Minibinder variants against a dinitrogenase iron-molybdenum cofactor biosynthesis domain

The target is a dinitrogenase iron-molybdenum cofactor biosynthesis domain-containing protein from Candidatus Acetothermia bacterium, possibly just one domain of it: MRIAITSLGAGLGARLDPHFGKCKQLLIIDDNDRFDAWHSPTGGDSGGQGVSLAARLTGTECDAIITGVINPQAYDVLRESGIAVYLADKGSILELVELARNGSLQPSTREQVESSFSARSAECHQATDSG

The starting design is an 85-residue minibinder: SYYLYRYYWENGVSPVELARRAAETKKYVERLIIIAVLMDRPEMKSKEKAKEVYDVFKEAGISDEKLKDILRAFYDDFLEILNKQ

Predicted starting complex, target first:
Amino acid sequence: MRIAITSLGAGLGARLDPHFGKCKQLLIIDDNDRFDAWHSPTGGDSGGQGVSLAARLTGTECDAIITGVINPQAYDVLRESGIAVYLADKGSILELVELARNGSLQPSTREQVESSFSARSAECHQATDSG
Amino acid sequence: SYYLYRYYWENGVSPVELARRAAETKKYVERLIIIAVLMDRPEMKSKEKAKEVYDVFKEAGISDEKLKDILRAFYDDFLEILNKQ
Repeated sequence: MRIAITSLGAGLGARLDPHFGKCKQLLIIDDNDRFDAWHSPTGGDSGGQGVSLAARLTGTECDAIITGVINPQAYDVLRESGIAVYLADKGSILELVELARNGSLQPSTREQVESSFSARSAECHQATDSG
Repeated sequence: SYYLYRYYWENGVSPVELARRAAETKKYVERLIIIAVLMDRPEMKSKEKAKEVYDVFKEAGISDEKLKDILRAFYDDFLEILNKQ
């Protein structure tokens, strides 16, 4: 099972970065726990609020991705391409990958993705509202 | 299908041709993937190339309101490039 996961660090000893569209590291982990690390995969721009990253992932033959907050349009791209999406708010990379591999995680619904993304947007709007 | 991003990227299709294909594509996710390839092209860092792409959409009869619906999450990115100084 080839799994992508958004990460706070470049190695398997790191913890989840829950923010798909702004993650600074993305790990792509194969069946033998060999991995590639994509550094700043959004390139410092918005990247279509994560849709560009999702589209690039469709070319990597991943079976699943683990992240926390993701744009519903990016979710649609991943799901249409057969990539399962698992949402988690925190955890170690190794623990989350093992849970996905052993079937302990349920793939997220679009409604769960929308709810998670809307909660982040409301929180972000409150934090930046100076009026 | 699930290889669309790789297909459009590897076949070297220009931003102008990708814009034409996006304008003709009605399937939501397929269109998003075409636009993602378009916006990932190095040429699209250029205001001049963004203007050529904009002109393709206008020639296709696409209003600015409809363009926002077509570009979706990429709309603000596109406008930022188009309006560069």

The site spans the target's glycine-rich loop around S46 and G48, a helical stretch carrying V51, S52, A55 and R56, and another carrying Q73, D76, V77, E80 and S81. The binder faces it with its N-terminal residues, helix 3, and helix 6 with the preceding loop. All structures and binding effects here are model predictions, and experiments might show otherwise.

Each variant makes one replacement in the current lead, initially the starting design, and is compared with it. A replacement is carried forward only when its variant becomes the lead.

Variant 1. F74L is predicted to be very harmful. In the current lead, the binder's F74 sits in helix 6 and rests against the target's G48, V51 and S52. With leucine there, no reliable complex emerges. Glycine leaves the target's backbone exposed, and a flat ring probably covers that surface better than a shorter, branched side chain.

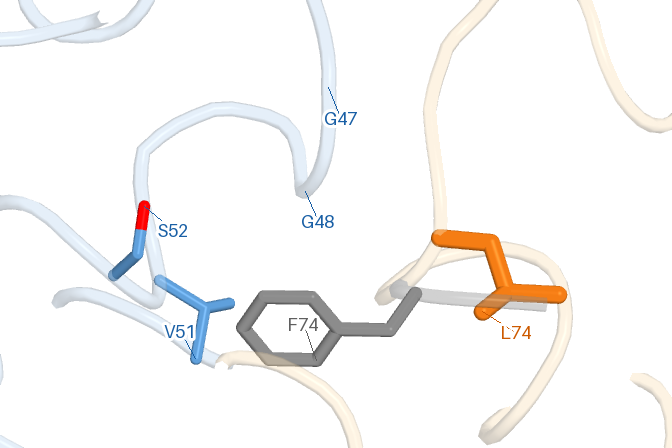
F74L beside the target's G47, G48, V51 and S52, with the old side chain gray, the new one orange and target residues blue. Dashes in these pictures mark polar contacts in a single prediction; the text goes by what most predictions agree on, which may be fewer bonds.

Variant 2. With G12K, predicted binding is stronger. Binder position 12 lies in a loop and has no lasting contact with the target as either glycine or lysine, so the contacts do not explain the gain. Lysine adds positive charge and narrows the backbone's options, either of which might act indirectly. This variant becomes the current lead.

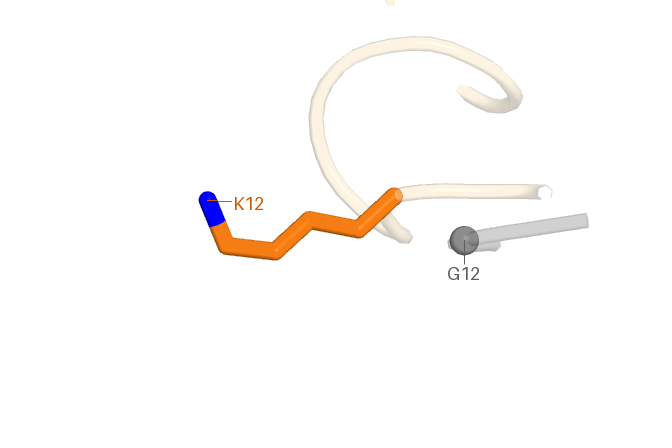
G12K, with no target residue near enough to be drawn.

Variant 3. M39E makes predicted binding much weaker. The binder's M39, in helix 3, does not consistently touch the target, yet the glutamate variant cannot be placed with confidence. No lost contact of M39 accounts for this. A charge in place of a hydrophobic side chain may disturb the binder's own packing close to the interface.

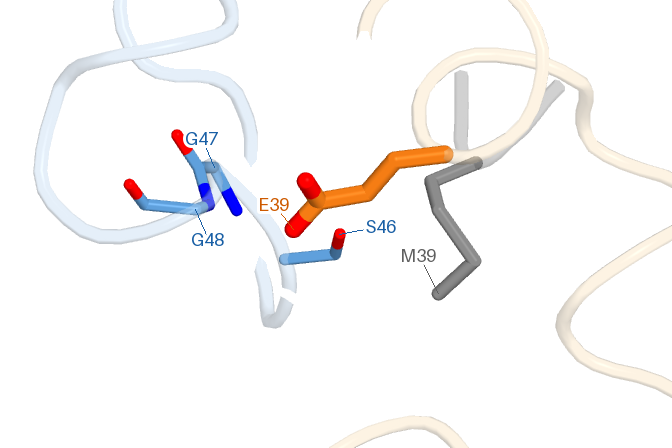
M39E overlaid on the current lead's pose, with the target's S46, G47 and G48.

Variant 4. A36F is predicted to do substantial harm. The binder's A36, also in helix 3, only grazes the target's V51, S52 and A55. Such light contact can look like room to fill, but phenylalanine leaves the binding arrangement uncertain. The likely reading is that the helix already lies too close to the target to admit a ring.

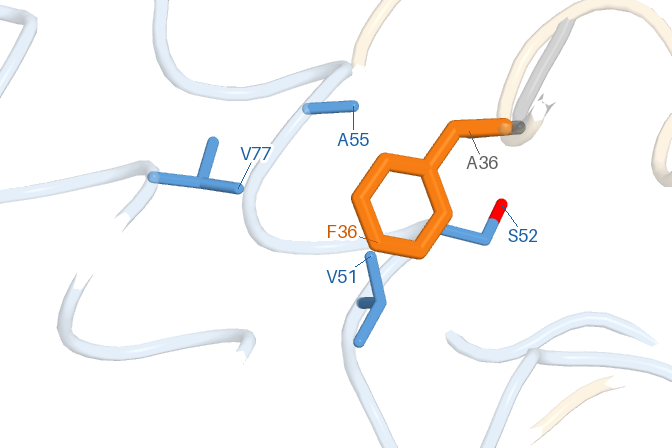
A36F overlaid on the current lead's pose, with the target's V51, S52, A55 and V77.

Variant 5. Predicted binding is far weaker with F74Y. The binder's F74 covers the target's G47, G48, V51 and S52, whereas tyrosine lies against Q49 and the binder settles differently. Its Y2 picks up contacts with the target's R56, T58 and G59, but its Y3, V29 and L32 lose touch with the target's G59, D76 and V51, respectively. Aromatic character alone is apparently insufficient, and the added hydroxyl may lack space or a partner at the original spot.

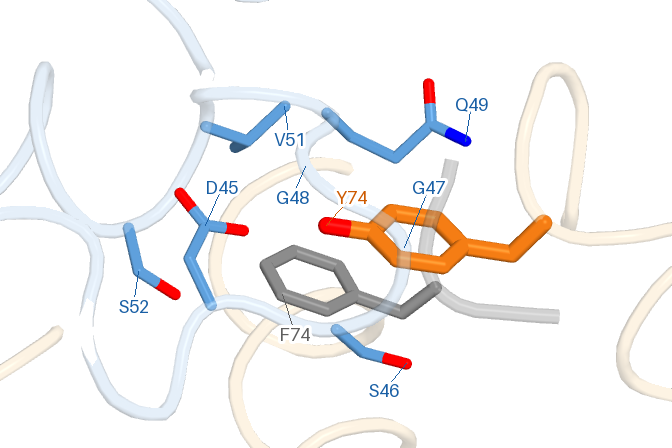
F74Y with the target's D45 to Q49, V51 and S52.

Variant 6. Y28D is predicted to be strongly harmful. From helix 3, the binder's Y28 leans against the target's D76 and hydrogen-bonds to it. Aspartate keeps no regular contact with the target. It is probably too short to span the gap, and it trades a hydrogen-bond donor for a negative charge facing an acidic residue.

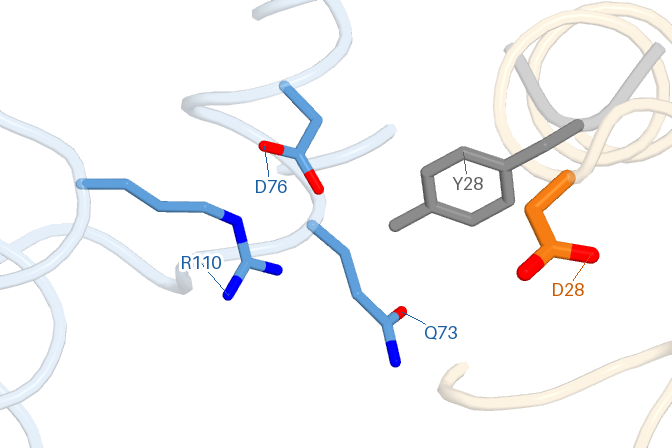
Y28D with the target's Q73, D76 and R110.

Variant 7. R72G is predicted to be helpful. The binder's R72, in the loop before helix 6, lies against the target's Q73. Glycine hardly reaches that residue, but the binder's L32 now meets it. Removing the long side chain, or freeing the loop's backbone, may let Q73 settle against helix 3. This variant becomes the current lead, carrying G12K and R72G.

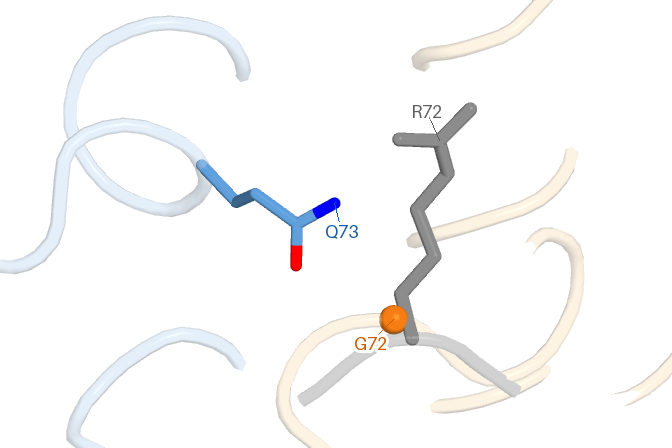
R72G with the target's Q73.

Variant 8. F74M leaves predicted binding much weaker. Methionine still reaches the target's G48, V51 and S52, but not G47, which phenylalanine also covers. The binder additionally loses the hydrogen bond from its Y3 to the target's E61 and the contact of its I33 with the target's A55. A flexible hydrophobic chain seems a poor stand-in for a broad, rigid ring.

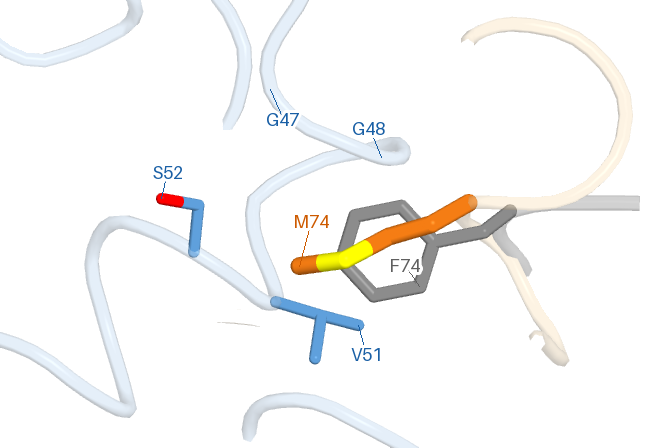
F74M with the target's G47, G48, V51 and S52.

Variant 9. For F74N, the prediction is a large loss of binding. The ring spanning the target's G47, G48, V51 and S52 gives way to a small polar amide, and no dependable complex is found. Asparagine could in principle hydrogen-bond to exposed backbone, but it presumably cannot make up for the lost nonpolar surface.

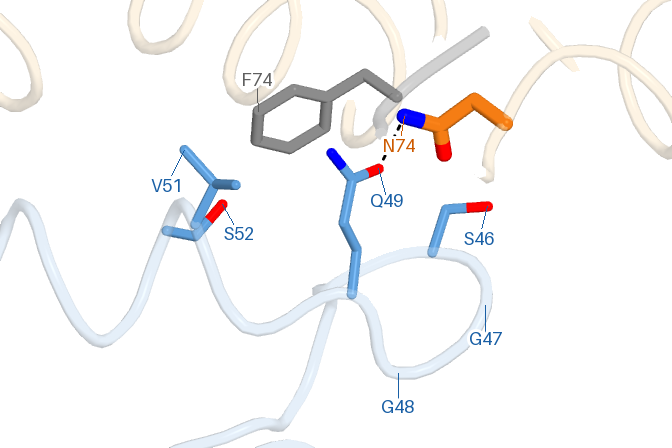
F74N with the target's S46 to Q49, V51 and S52.

Variant 10. I33V is predicted to be harmful. The binder's I33, in helix 3, sits against the target's A55 and V77, and valine, one carbon smaller, only brushes them. The binder's L32 and Y3 also lose contact with the target's V51 and G59, respectively, though its Y2 gains the target's T58. Isoleucine's extra reach appears to keep this hydrophobic patch filled.

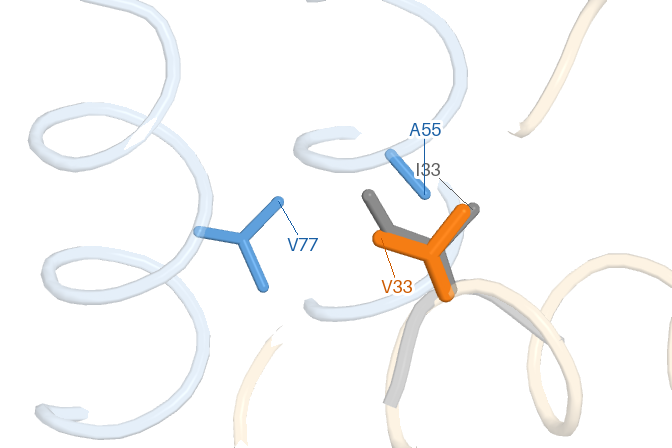
I33V with the target's A55 and V77.

Variant 11. Predicted binding drops sharply with A36D. Where the binder's alanine lightly meets the target's V51, S52 and A55, aspartate yields no trustworthy arrangement of the chains. It is smaller than phenylalanine but still larger than alanine, so crowding remains plausible. Burying a carboxylate beside nonpolar side chains would add a further cost.

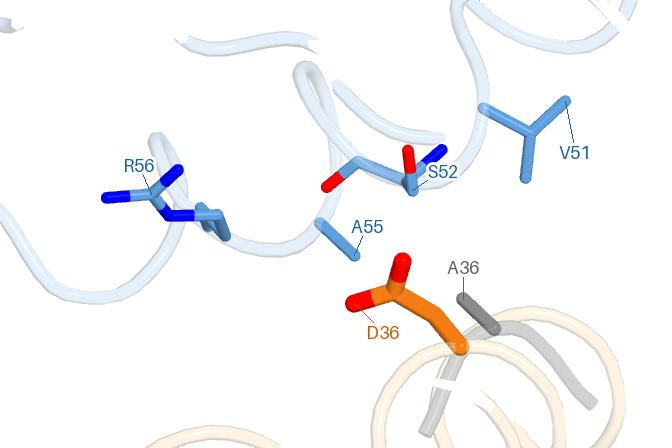
A36D with the target's V51, S52, A55 and R56.

Variant 12. F74P is predicted to be highly harmful. The ring's contacts with the target's G47, G48, V51 and S52 give way to an uncertain placement of the whole binder. Proline has little reach and no backbone amide hydrogen, so it may distort helix 6 as well as leave that patch uncovered.

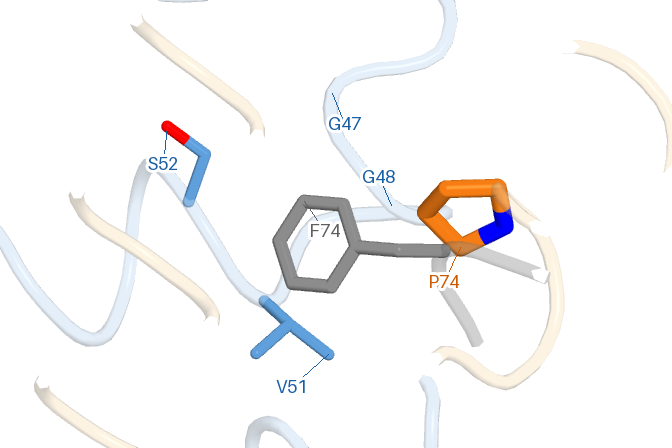
F74P overlaid on the current lead's pose, with the target's G47, G48, V51 and S52.

Variant 13. With D40T, predicted binding is weaker. The binder's D40, in helix 3, hydrogen-bonds to the target's S52, while threonine makes only faint contact there. The binder's R6 gains contact with the target's G59, but its Y3, L32 and I33 lose their interactions with the target's E61, V51 and A55, respectively. A carboxylate is a good acceptor for a serine hydroxyl, and threonine probably lacks the geometry to take over.

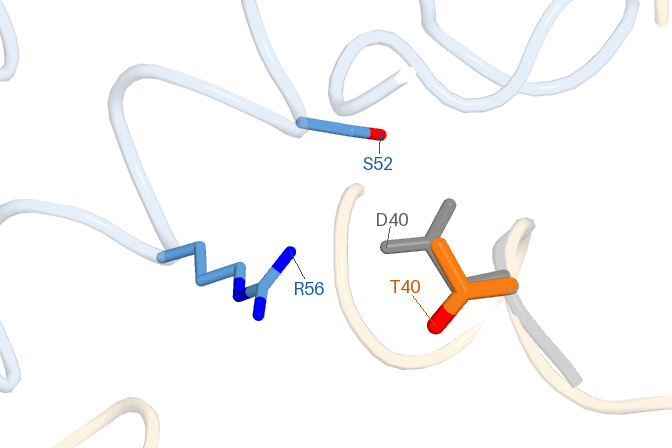
D40T with the target's S52 and R56.

Variant 14. A36F, now made in a lead that includes R72G, again gives far weaker predicted binding. Alanine's light touch on the target's V51, S52 and A55 is once more replaced by an unreliable complex. The change in the binder's loop does not appear to have made room for a ring here.

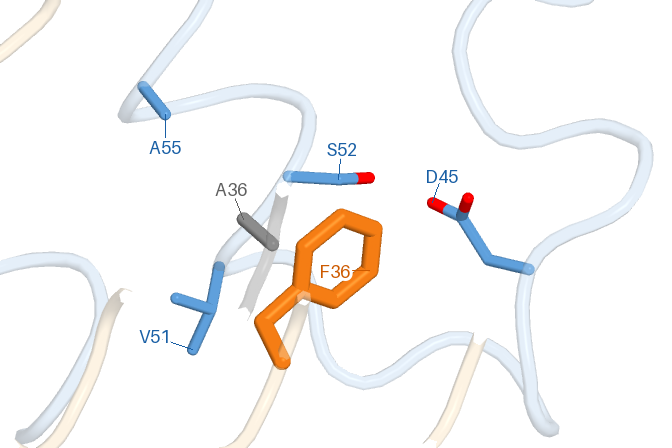
A36F with the target's D45, V51, S52 and A55.

Variant 15. Y28R is predicted to harm binding greatly. Arginine stays against the target's D76 and forms a salt bridge in place of tyrosine's hydrogen bond, but it also brings positive charge near the target's R110. The binder's L32 and F74 lose contact with the target's V51 and S52, respectively, and its D77 loses the hydrogen bond to the target's S46. With opposite charges side by side on the target, a neutral donor may suit this spot better than either aspartate or arginine.

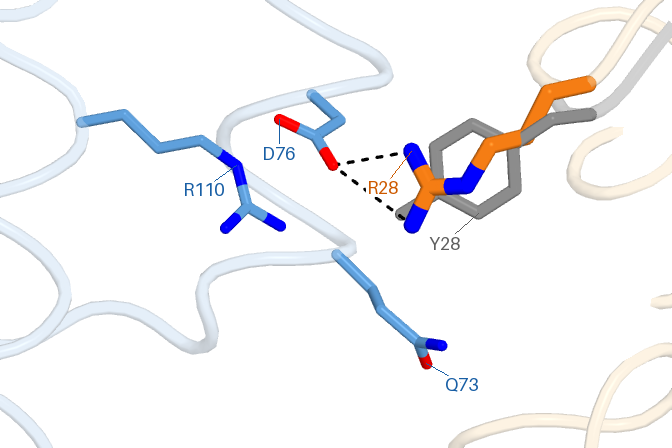
Y28R with the target's Q73, D76 and R110.

Variant 16. Much weaker binding is predicted for L32M. The binder's L32, in helix 3, nestles among the target's V51, Q73 and V77, whereas methionine only skims the valines. The binder's Y28 and V29 both come away from the target's D76, and the tyrosine's hydrogen bond goes too. Leucine's branched shape likely fills this space in a way that also positions its neighbours.

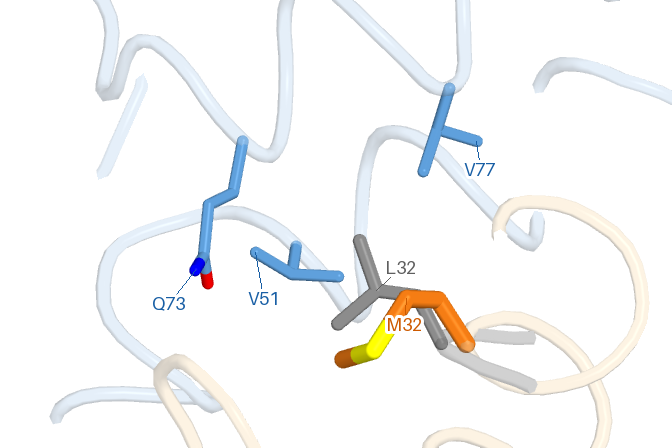
L32M with the target's V51, Q73 and V77.

Variant 17. A73I is predicted to be severely harmful. The binder's A73, in the loop before helix 6, lies against the target's G48, and its backbone hydrogen-bonds to the target's Q73. With isoleucine, the complex is too uncertain to describe. A bulky side chain that branches next to the backbone probably prevents the close approach both interactions need.

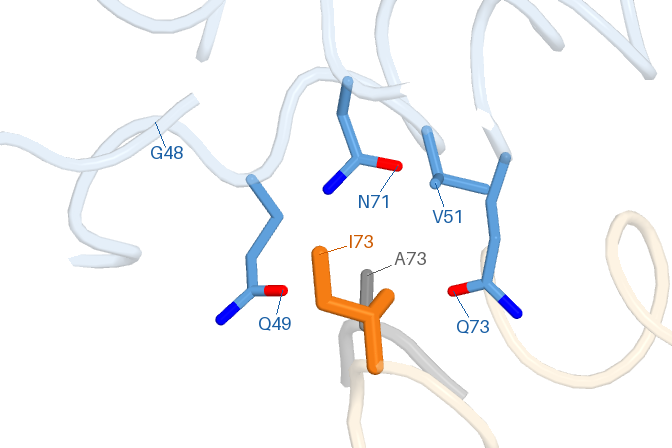
A73I with the target's G48, Q49, V51, N71 and Q73.

Variant 18. A36V makes predicted binding far weaker. Valine presses more fully against the target's V51, S52 and A55 than alanine does. The binder's N-terminus rearranges, with Y2 gaining the target's T58 and G59 while Y3 loses the target's G59 and its hydrogen bond to E61. Even modest added bulk may disturb how helix 3 sits, and valine also favors helices less than alanine. More local contact does not ensure better predicted binding.

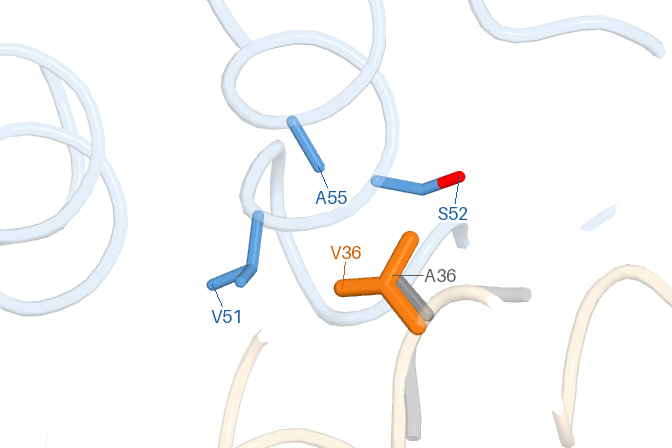
A36V with the target's V51, S52 and A55.

Variant 19. Y2K is predicted to be helpful. In the current lead, the binder's Y2, in the N-terminal loop, makes only marginal contact with the target's T58. With lysine, this position forms a backbone hydrogen bond to T58 and rests against the target's S81. No salt bridge from K2 appears, so the gain may come from a slimmer, flexible side chain letting the loop lie closer. This variant becomes the current lead.

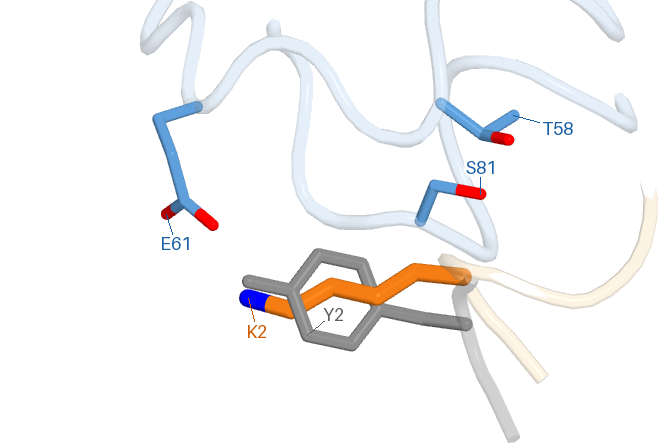
Y2K with the target's T58, E61 and S81.

The best design overall is variant 19, which combines Y2K, G12K and R72G and has a confidently modelled interface and much stronger predicted binding than the start: SKYLYRYYWENKVSPVELARRAAETKKYVERLIIIAVLMDRPEMKSKEKAKEVYDVFKEAGISDEKLKDILGAFYDDFLEILNKQ

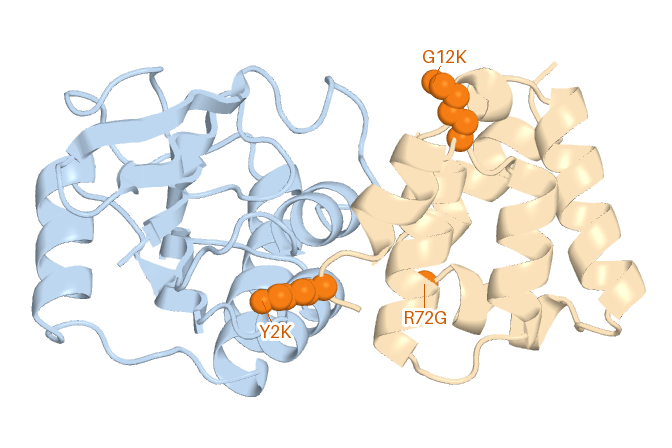
The whole final complex, with the target pale blue, the binder pale orange and side chains that differ from the start as orange spheres.

The predictions favor a closely fitted hydrophobic core. Binder position 74 is best as phenylalanine, lying over the target's G47, G48, V51 and S52, and leucine, methionine, tyrosine, asparagine and proline all fare much worse. On helix 3, leucine at 32 and isoleucine at 33 suit the patch around the target's V51 and V77, where even conservative replacements weaken predicted binding. Binder positions 36 and 73 favor alanine over every larger residue tried. Methionine at 39 is preferred to glutamate, although it has no lasting target contact.

Around that core, the predictions favor specific hydrogen bonds: a neutral tyrosine at binder position 28 for the target's D76 (and Q73 in the final model), and aspartate at 40 for the target's S52. The final model also joins the binder's D77 to the target's S46 and G48 backbone, its Y3 to the target's E61, and its K45 to the target's D45 through a salt bridge. The binder's Y5 lies against the target's A55 and R56, and its V29 against the target's D76, V77 and E80. These five binder positions are never varied, so their importance is untested.

The predicted gains all come from binder loops: lysine at 2, glycine at 72 and, for reasons the contacts do not reveal, lysine at 12. The predictions argue against adding bulk where the chains already lie close, reshaping the hydrophobic core, or placing a charge of either sign opposite the target's D76 and R110.